Client: The target is a DUF5615 domain-containing protein from the Terrabacteria group.

Target sequence: MRFLIDNNLSPAVAAGLRNQGHDAEHLRDYGLAAAPDEIVLDRARQEQRVLISADTDFGTLLASSGASEPSVLLVRRISGRRAAQIVAILVANLAAVADDLASGAIVVVGEDWLRVRPLPILRGK

Starting nanobody: QVQLVESGGGSVQAGGSLRLSCAASGSILSIKLMGWYRQAPGKQRELVAAISSKGTTIYADFVKGRFTISRDNAKNTVYLQMNSLKPEDTAVYYCKALIRTSADDELYRNYWGQGTQVTVSS

Folding the sequences together gives this model.
């Protein structure tokens, strides 16, 4: 799959995903390390990449905008974890959510749980 | 209230085959992912193979085409066909499943079986 790794995760996460056969790029390599979340989301959408981040604000932004892309994979409880541990968590769960991420979704990965919400997030009826 | 029960473990000579089964039961709305992990004495538990509800599969590199994971969604059961077994495959094999038990959201939790022993003698 094609990924964009947010600056709150190490570039080693992108390298680890590449070693697993994915097309992963890190936001730092685009010079966007300090960019607002809206700019980061727009870049992921433009490049047809799933955004991987530890920042839950991306889910809120997608819900408020009504957008159908990009898909976002949010990783919780990364404090104290090495990049290899984060890659292991991602790899272990990607088979479960690959189709959801391809169709447009917000996926949240916790310590021993997973949540999937299809995009767009609809309000009202 | 969810239980995972493994079966099919045992002893076999190198080059032999075994088929593991794991059935999930209890209060289950859906199962997003089922898979197998293994742990040899003194080693960390490691992923062997996993399969999604839609048939997407992952295999560890050490499998090298020797194992095949499959799934019967109607029975909430996952299988691991293990061929060309090597002494290095000796371990306790654990079933894991990512299961939704509530209709309130798309929250899935991990559940583990108790493990089944696989022993491959040279």

Consultant: All structures and outcomes here are computed predictions, untested by experiment.

Client: Numbering each chain sequentially, what does the nanobody mutation Ser52→Leu do in CDR2?

Consultant: It is predicted to be very harmful. Like serine, leucine only grazes target Ala95 and Ala96, and binder Lys32 loses its contact with Ala96. There may be little room beside this target helix.

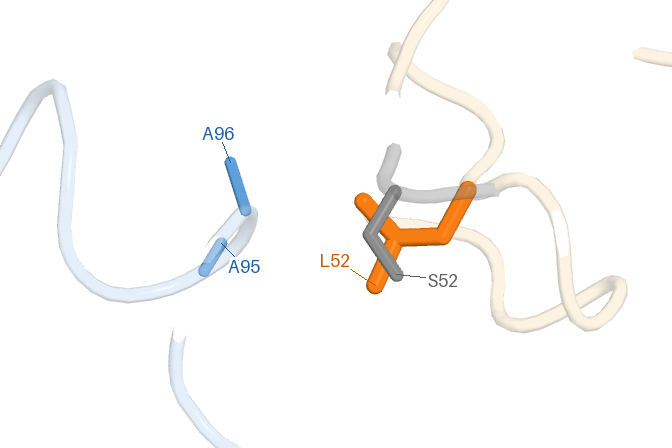
Ser52→Leu near target Ala95 and Ala96, with the old side chain gray, the new one orange and target residues blue. Only one of the repeated predictions is pictured each time, with dashes for its possible hydrogen bonds; a bond that most other predictions lack is treated as absent in the text.

Client: What about Ser52→Trp, Lys54→His and Ile58→Phe in CDR2, with Glu106→Gln in CDR3?

Consultant: They underperform badly in silico. No reliable binding arrangement emerges, whereas Lys54 originally rests against target Asp99, and Ile58 against Val91 and Ala95. Bulk at 52 is a suspect, but no mutation is isolated.

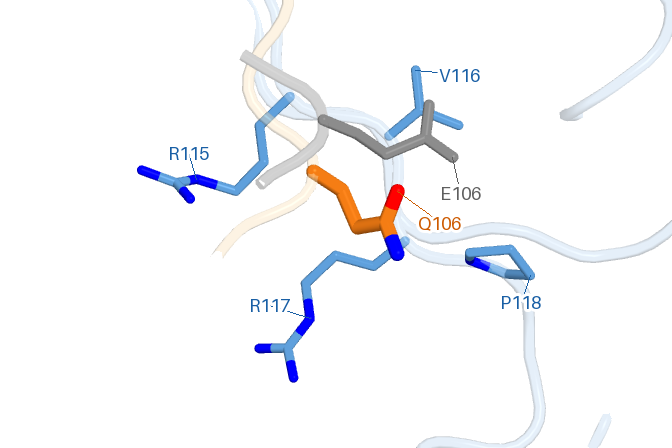
Glu106→Gln beside target Arg115, Val116, Arg117 and Pro118.

Client: And Arg109→Lys with Asn110→Arg, in CDR3?

Consultant: The pair is predicted to be harmful. Position 109 still skims target Asp112 and Trp113. Arg110 keeps the backbone hydrogen bond to Asp112 and adds packing there, but binder Leu98 loses target Leu114, a hydrophobic contact that may matter more.

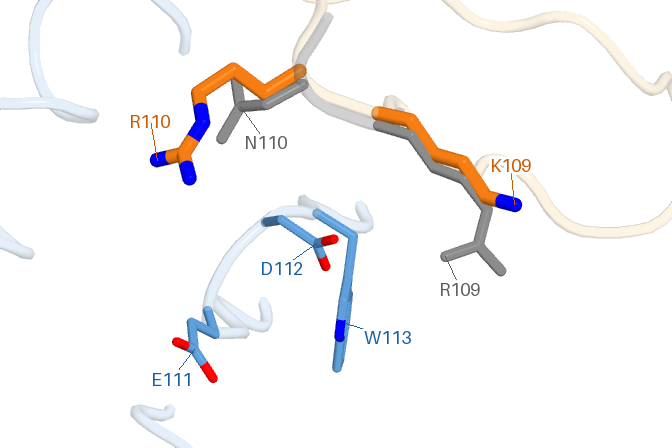
Asn110→Arg and Arg109→Lys near target Glu111, Asp112 and Trp113.

Client: How do Lys32→Trp and Leu33→Val fare in CDR1?

Consultant: They underperform severely in silico, and the nanobody cannot be placed with confidence. Originally, Lys32 touches target Ala96 and forms a salt bridge with Asp100, while Leu33 covers Ala95 and Ala96. Tryptophan cannot supply that charge and valine has less reach, so either could be responsible.

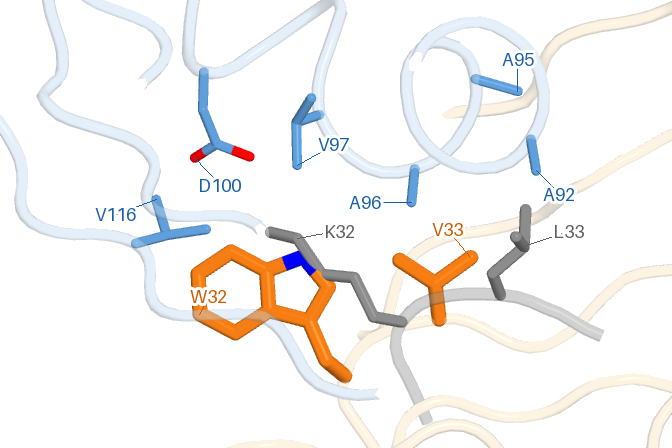
Lys32→Trp and Leu33→Val near target Ala95, Ala96 and Asp100.

Client: What happens with Glu106→Tyr and Arg109→Phe?

Consultant: They are predicted to be harmless but no improvement, so the starting nanobody remains the best design so far. Both positions begin with only faint contacts. Tyr106 makes a backbone hydrogen bond with target Val116 and lies along Val116, Arg117 and Pro118, while Phe109 meets Trp113. Binder Tyr108 also reaches Val116. The contacts don't explain the lack of gain.

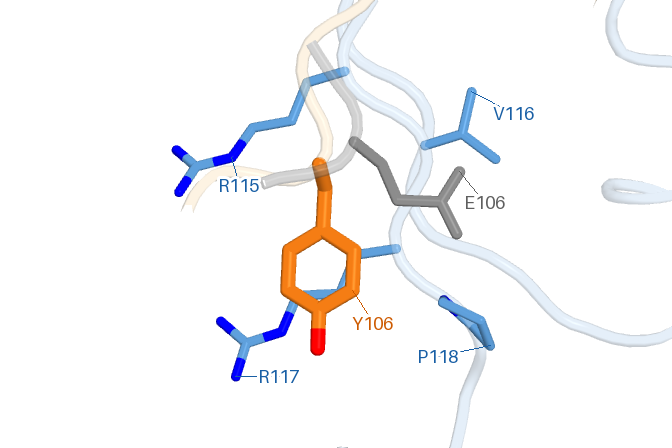
Glu106→Tyr beside target Arg115, Val116, Arg117 and Pro118.

Client: And Ser52→Tyr?

Consultant: That is predicted to be very harmful. Tyrosine presses on target Ala95 and Ala96, which serine hardly reaches, and hydrogen-bonds to the Ala96 backbone. Binder Glu106 gains target Arg117, but binder Leu33 loses Ala95. As with leucine, a larger residue here seems to disturb CDR1.

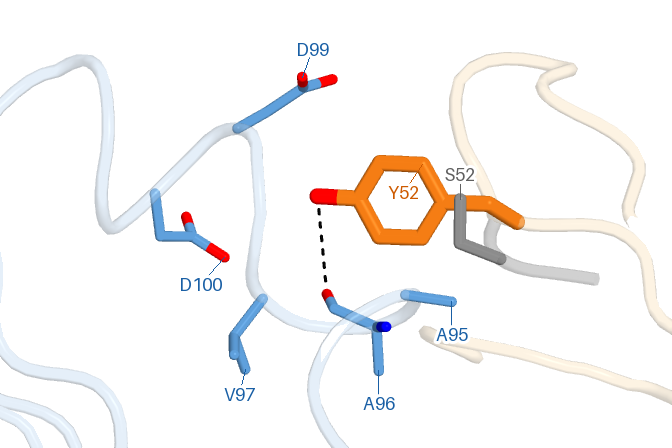
Ser52→Tyr near target Ala95, Ala96, Asp99 and Asp100.

Client: What about Ile58→Thr with Glu106→Gln?

Consultant: This pair outperforms the start in silico and is carried forward. Thr58 largely gives up isoleucine's contacts with target Val91 and Ala95, while Gln106 gains a backbone hydrogen bond to target Val116. Better pairing with that strand may help, though Tyr106 makes the same bond without a net gain, and neither mutation can take sole credit.

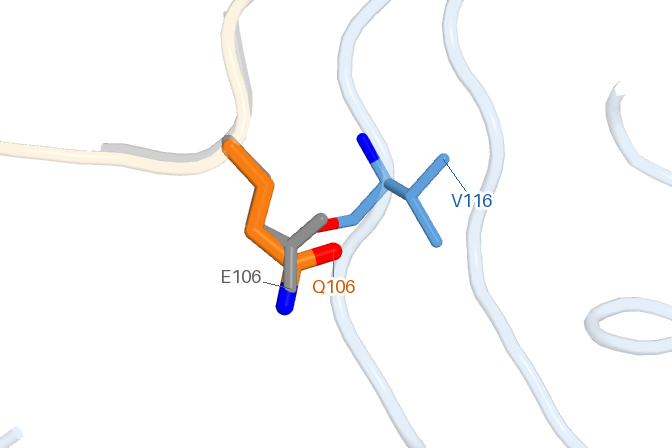
Glu106→Gln beside target Val116.

Client: What does Thr56→Ile do in CDR2?

Consultant: It is predicted to be helpful and joins the best design so far. Both residues sit against target Ala95. Isoleucine keeps threonine's branched shape without the hydroxyl, which probably suits alanine's methyl group better.

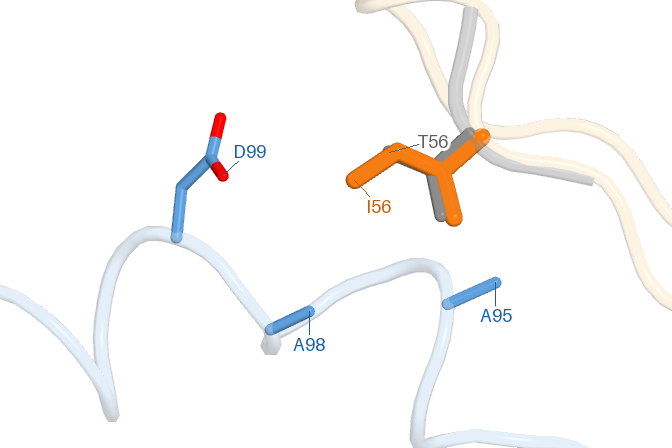
Thr56→Ile near target Ala95, Ala98 and Asp99.

Client: And Asn110→Arg by itself?

Consultant: It underperforms the best design so far in silico. Arginine retains asparagine's contacts with target Asp112 and adds a salt bridge, and binder Leu107 gains target Arg115. However, binder Leu98 and Tyr108 both lose their packing against target Leu114. Both rounds with Arg110 separate Leu98 from Leu114, suggesting a cost that the added charge cannot repay.

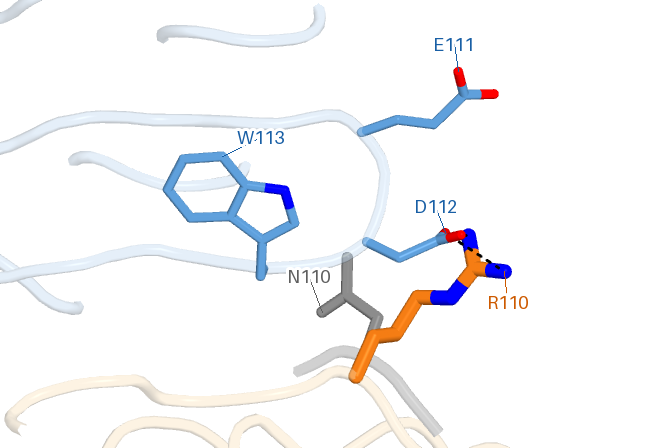
Asn110→Arg near target Glu111, Asp112 and Trp113.

Client: How about Ser52→Thr and Ile56→Val, with Leu98→Phe and Leu107→Arg in CDR3?

Consultant: The set is predicted to be harmful. Thr52 stays marginal, Phe98 touches target Trp113 as well as Leu114, and Arg107 keeps Trp113. Val56 lets go of target Ala95, which binder Thr58 picks up. Binder Gln106 trades target Val116, backbone bond included, for Arg115, and binder Lys54 loses a salt bridge to Asp99. These losses plausibly outweigh the gains.

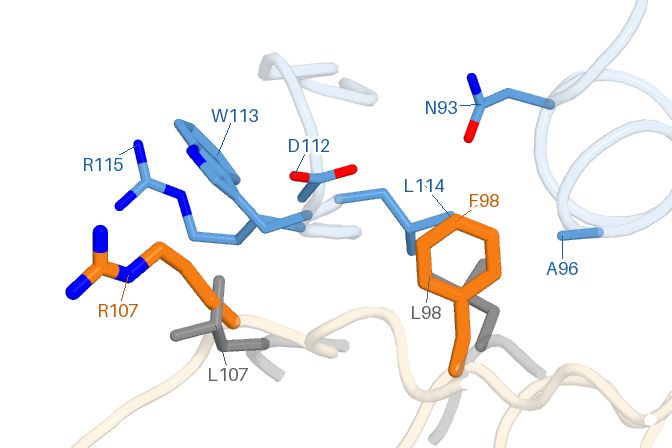
Leu98→Phe and Leu107→Arg near target Trp113, Leu114 and Arg115.

Client: What comes of Leu33→Phe, Ile56→Thr, Gln106→Gly and Leu107→Pro?

Consultant: In silico, they underperform by a wide margin. Phe33 keeps target Ala95 and Ala96, and Pro107 touches Arg115 as well as Trp113. Thr56 swaps Ala95 for a hydrogen bond to Asp99, while Gly106 loses Val116. Binder Lys32, Lys54 and Asn110 also shed contacts. Flexible glycine beside proline may disrupt strand pairing, and the helpful Ile56 is undone.

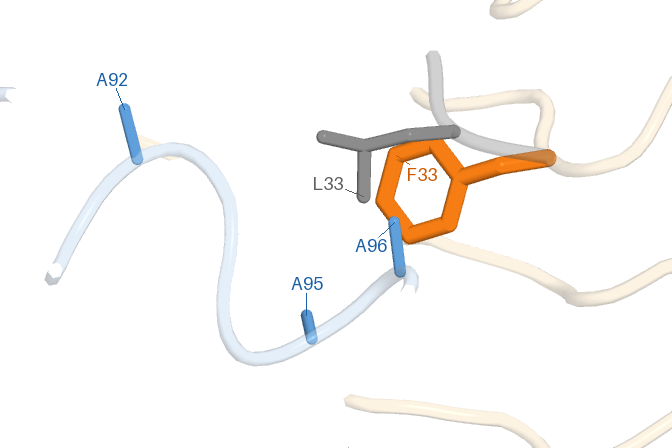
Leu33→Phe near target Ala92, Ala95 and Ala96.

Client: And Ser53→Asp and Lys54→Ser in CDR2, with Asp105→Glu and Arg109→Tyr in CDR3?

Consultant: Together they are predicted to be helpful, and all are kept. Position 53 has no lasting contact either way. Ser54 replaces lysine's packing and salt bridge at target Asp99 with a hydrogen bond. Glu105, longer than the unengaged aspartate, forms a salt bridge with target Arg115, and Tyr109 settles against Trp113, which arginine only brushes. These gains may offset binder Tyr108's lost packing against Leu114, but the credit is shared.

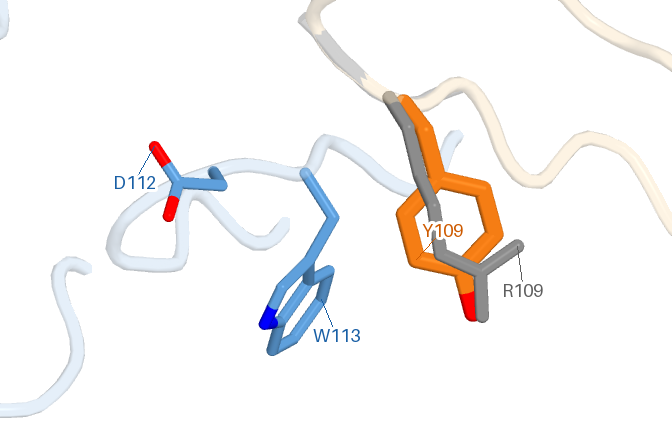
Arg109→Tyr beside target Asp112 and Trp113.

Client: What about Lys32→Phe, with Lys96→Phe, Glu105→Gln and Tyr108→Glu in CDR3?

Consultant: They are predicted to be very harmful, leaving no dependable model of the complex. The charges that pair with target Asp100 and Arg115 are both removed, a likely cost. Tyr108, whose backbone bonds to target Leu114, becomes acidic, while binder Lys96 has no stable contact to lose.

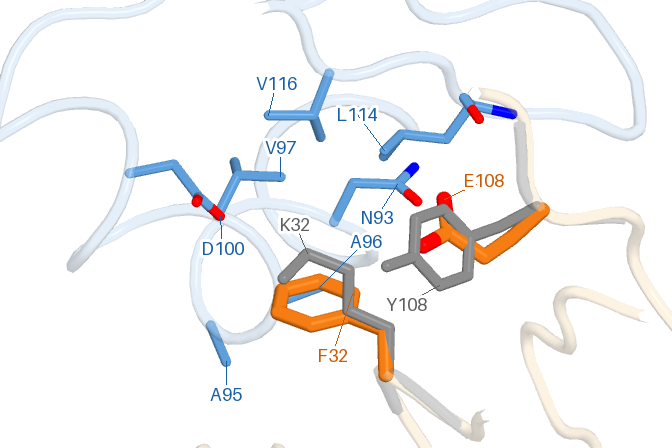
Lys32→Phe and Tyr108→Glu, overlaid on the earlier design's pose, near target Ala96, Asp100, Leu114 and Val116.

Client: How do Ser52→Arg, Ile56→Leu, Thr58→Ser and Tyr109→Leu fare?

Consultant: They underperform heavily in silico. Arg52 leans on target Ala95 and Ala96 and bonds to the Ala95 backbone, but Leu56 leaves Ala95, Ser58 stays peripheral, and Leu109 scarcely reaches Trp113. Binder Tyr37 and Lys96 now bond to the backbone of target Ala92, and binder Asp104 takes over Arg115 from Glu105. A large residue at 52 may again be shifting the interface.

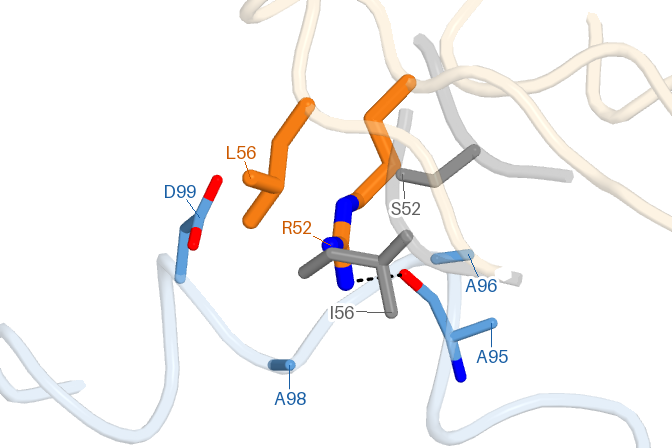
Ser52→Arg and Ile56→Leu near target Ala95, Ala96, Ala98 and Asp99.

Client: And Leu33→Met, Ile56→Met, Leu98→Trp and Tyr109→Val?

Consultant: This round is predicted to be very harmful. Trp98 keeps target Leu114, adds Asp112 and Trp113, and hydrogen-bonds to Asn93. Yet both methionines abandon target Ala95: Met33 holds only Ala96, and Met56 moves to Ala98 and Asp99. Val109 mostly loses Trp113. Uncovering Ala95 and removing the ring at 109 are plausible causes.

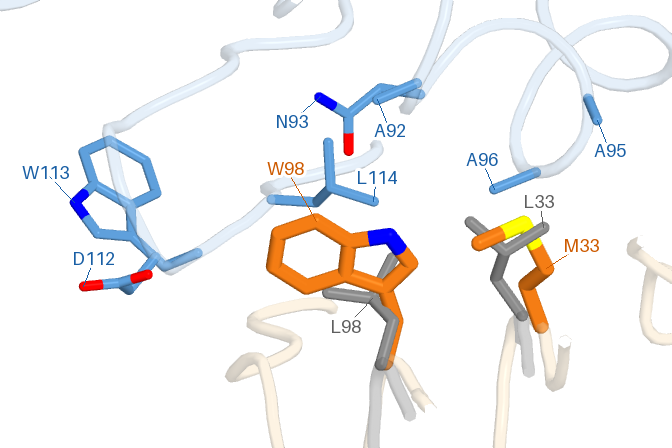
Leu98→Trp and Leu33→Met near target Asn93, Ala95, Ala96, Trp113 and Leu114.

Client: What does Ile31→Val do in CDR1?

Consultant: It is predicted to be harmless, with no real gain, so Ile31 stays. Neither side chain consistently touches the target, which probably explains the tolerance.

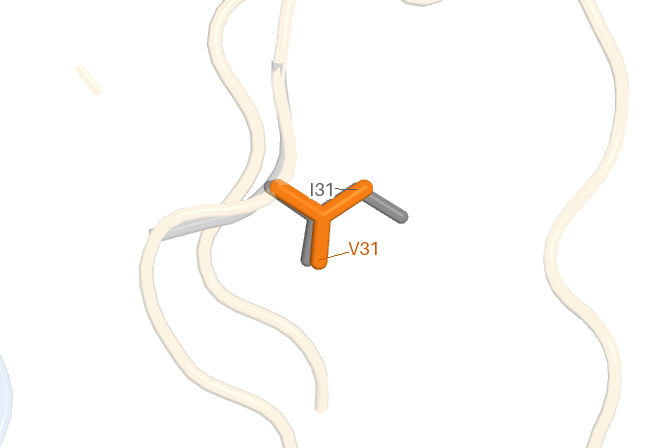
Ile31→Val, with no target residue near enough to draw.

Client: And Lys32→Arg, Leu33→Glu, Leu98→Met and Tyr108→Glu?

Consultant: They underperform sharply in silico, with no trustworthy placement on the target. Arginine preserves the charge that faces target Asp100, and methionine remains hydrophobic for Leu114. The glutamates are likelier culprits, putting charge where Leu33 meets target Ala95 and Ala96 and where Tyr108 pairs with Leu114, though neither is tested alone.

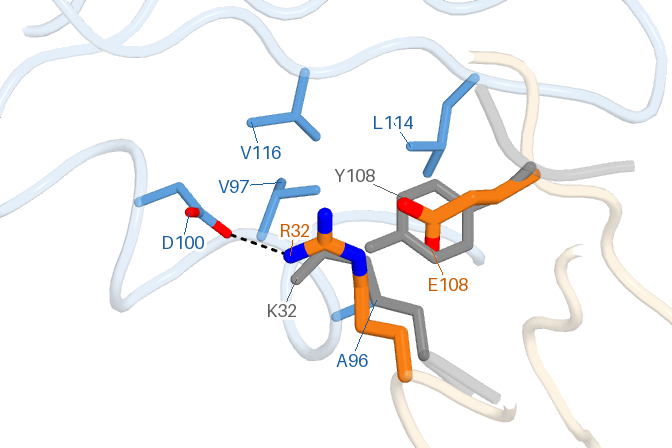
Lys32→Arg and Tyr108→Glu near target Ala96, Asp100, Leu114 and Val116.

Client: Which design comes out best overall?

Consultant: The one carrying Ser53→Asp, Lys54→Ser, Thr56→Ile, Ile58→Thr, Asp105→Glu, Glu106→Gln and Arg109→Tyr. It far outperforms the start in silico, with a confidently predicted interface.

Final sequence: QVQLVESGGGSVQAGGSLRLSCAASGSILSIKLMGWYRQAPGKQRELVAAISDSGITTYADFVKGRFTISRDNAKNTVYLQMNSLKPEDTAVYYCKALIRTSADEQLYYNYWGQGTQVTVSS

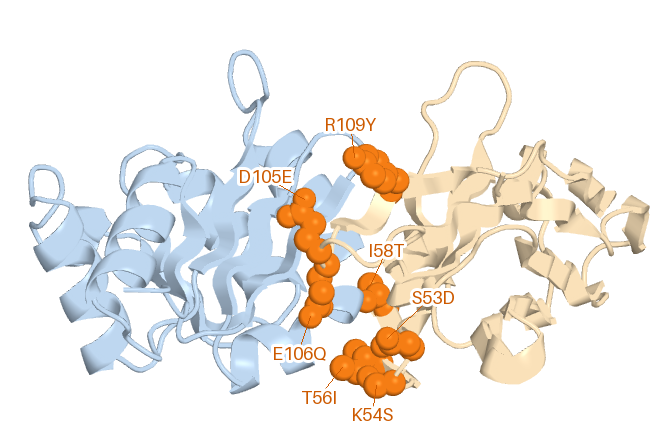
The final complex, with the target pale blue, the binder pale orange and side chains that differ from the start as orange spheres.

Client: So what does this target want from a binder?

Consultant: Along the target helix, the predictions favor branched hydrophobic side chains, with binder Leu33 over Ala95 and Ala96 and Ile56 on Ala95. Polar partners flank them: binder Lys32 for Asp100 and Ser54 for Asp99.

Along the target strand and adjoining loop, they favor backbone hydrogen bonds from binder Gln106, Tyr108 and Asn110 to Val116, Leu114 and Asp112, respectively. Hydrophobic binder Leu98 covers Leu114, Leu107 and aromatic Tyr109 meet Trp113, and acidic Glu105 pairs with Arg115.

They disfavor enlarging binder Ser52 or placing arginine at 110. Less certainly, since those mutations come in groups, they disfavor removing the positive charge at 32, putting acids at 33 or 108, and using glycine and proline at 106 and 107. Extra contacts tend not to pay in silico when they displace existing ones on target Ala95, Ala96 or Leu114.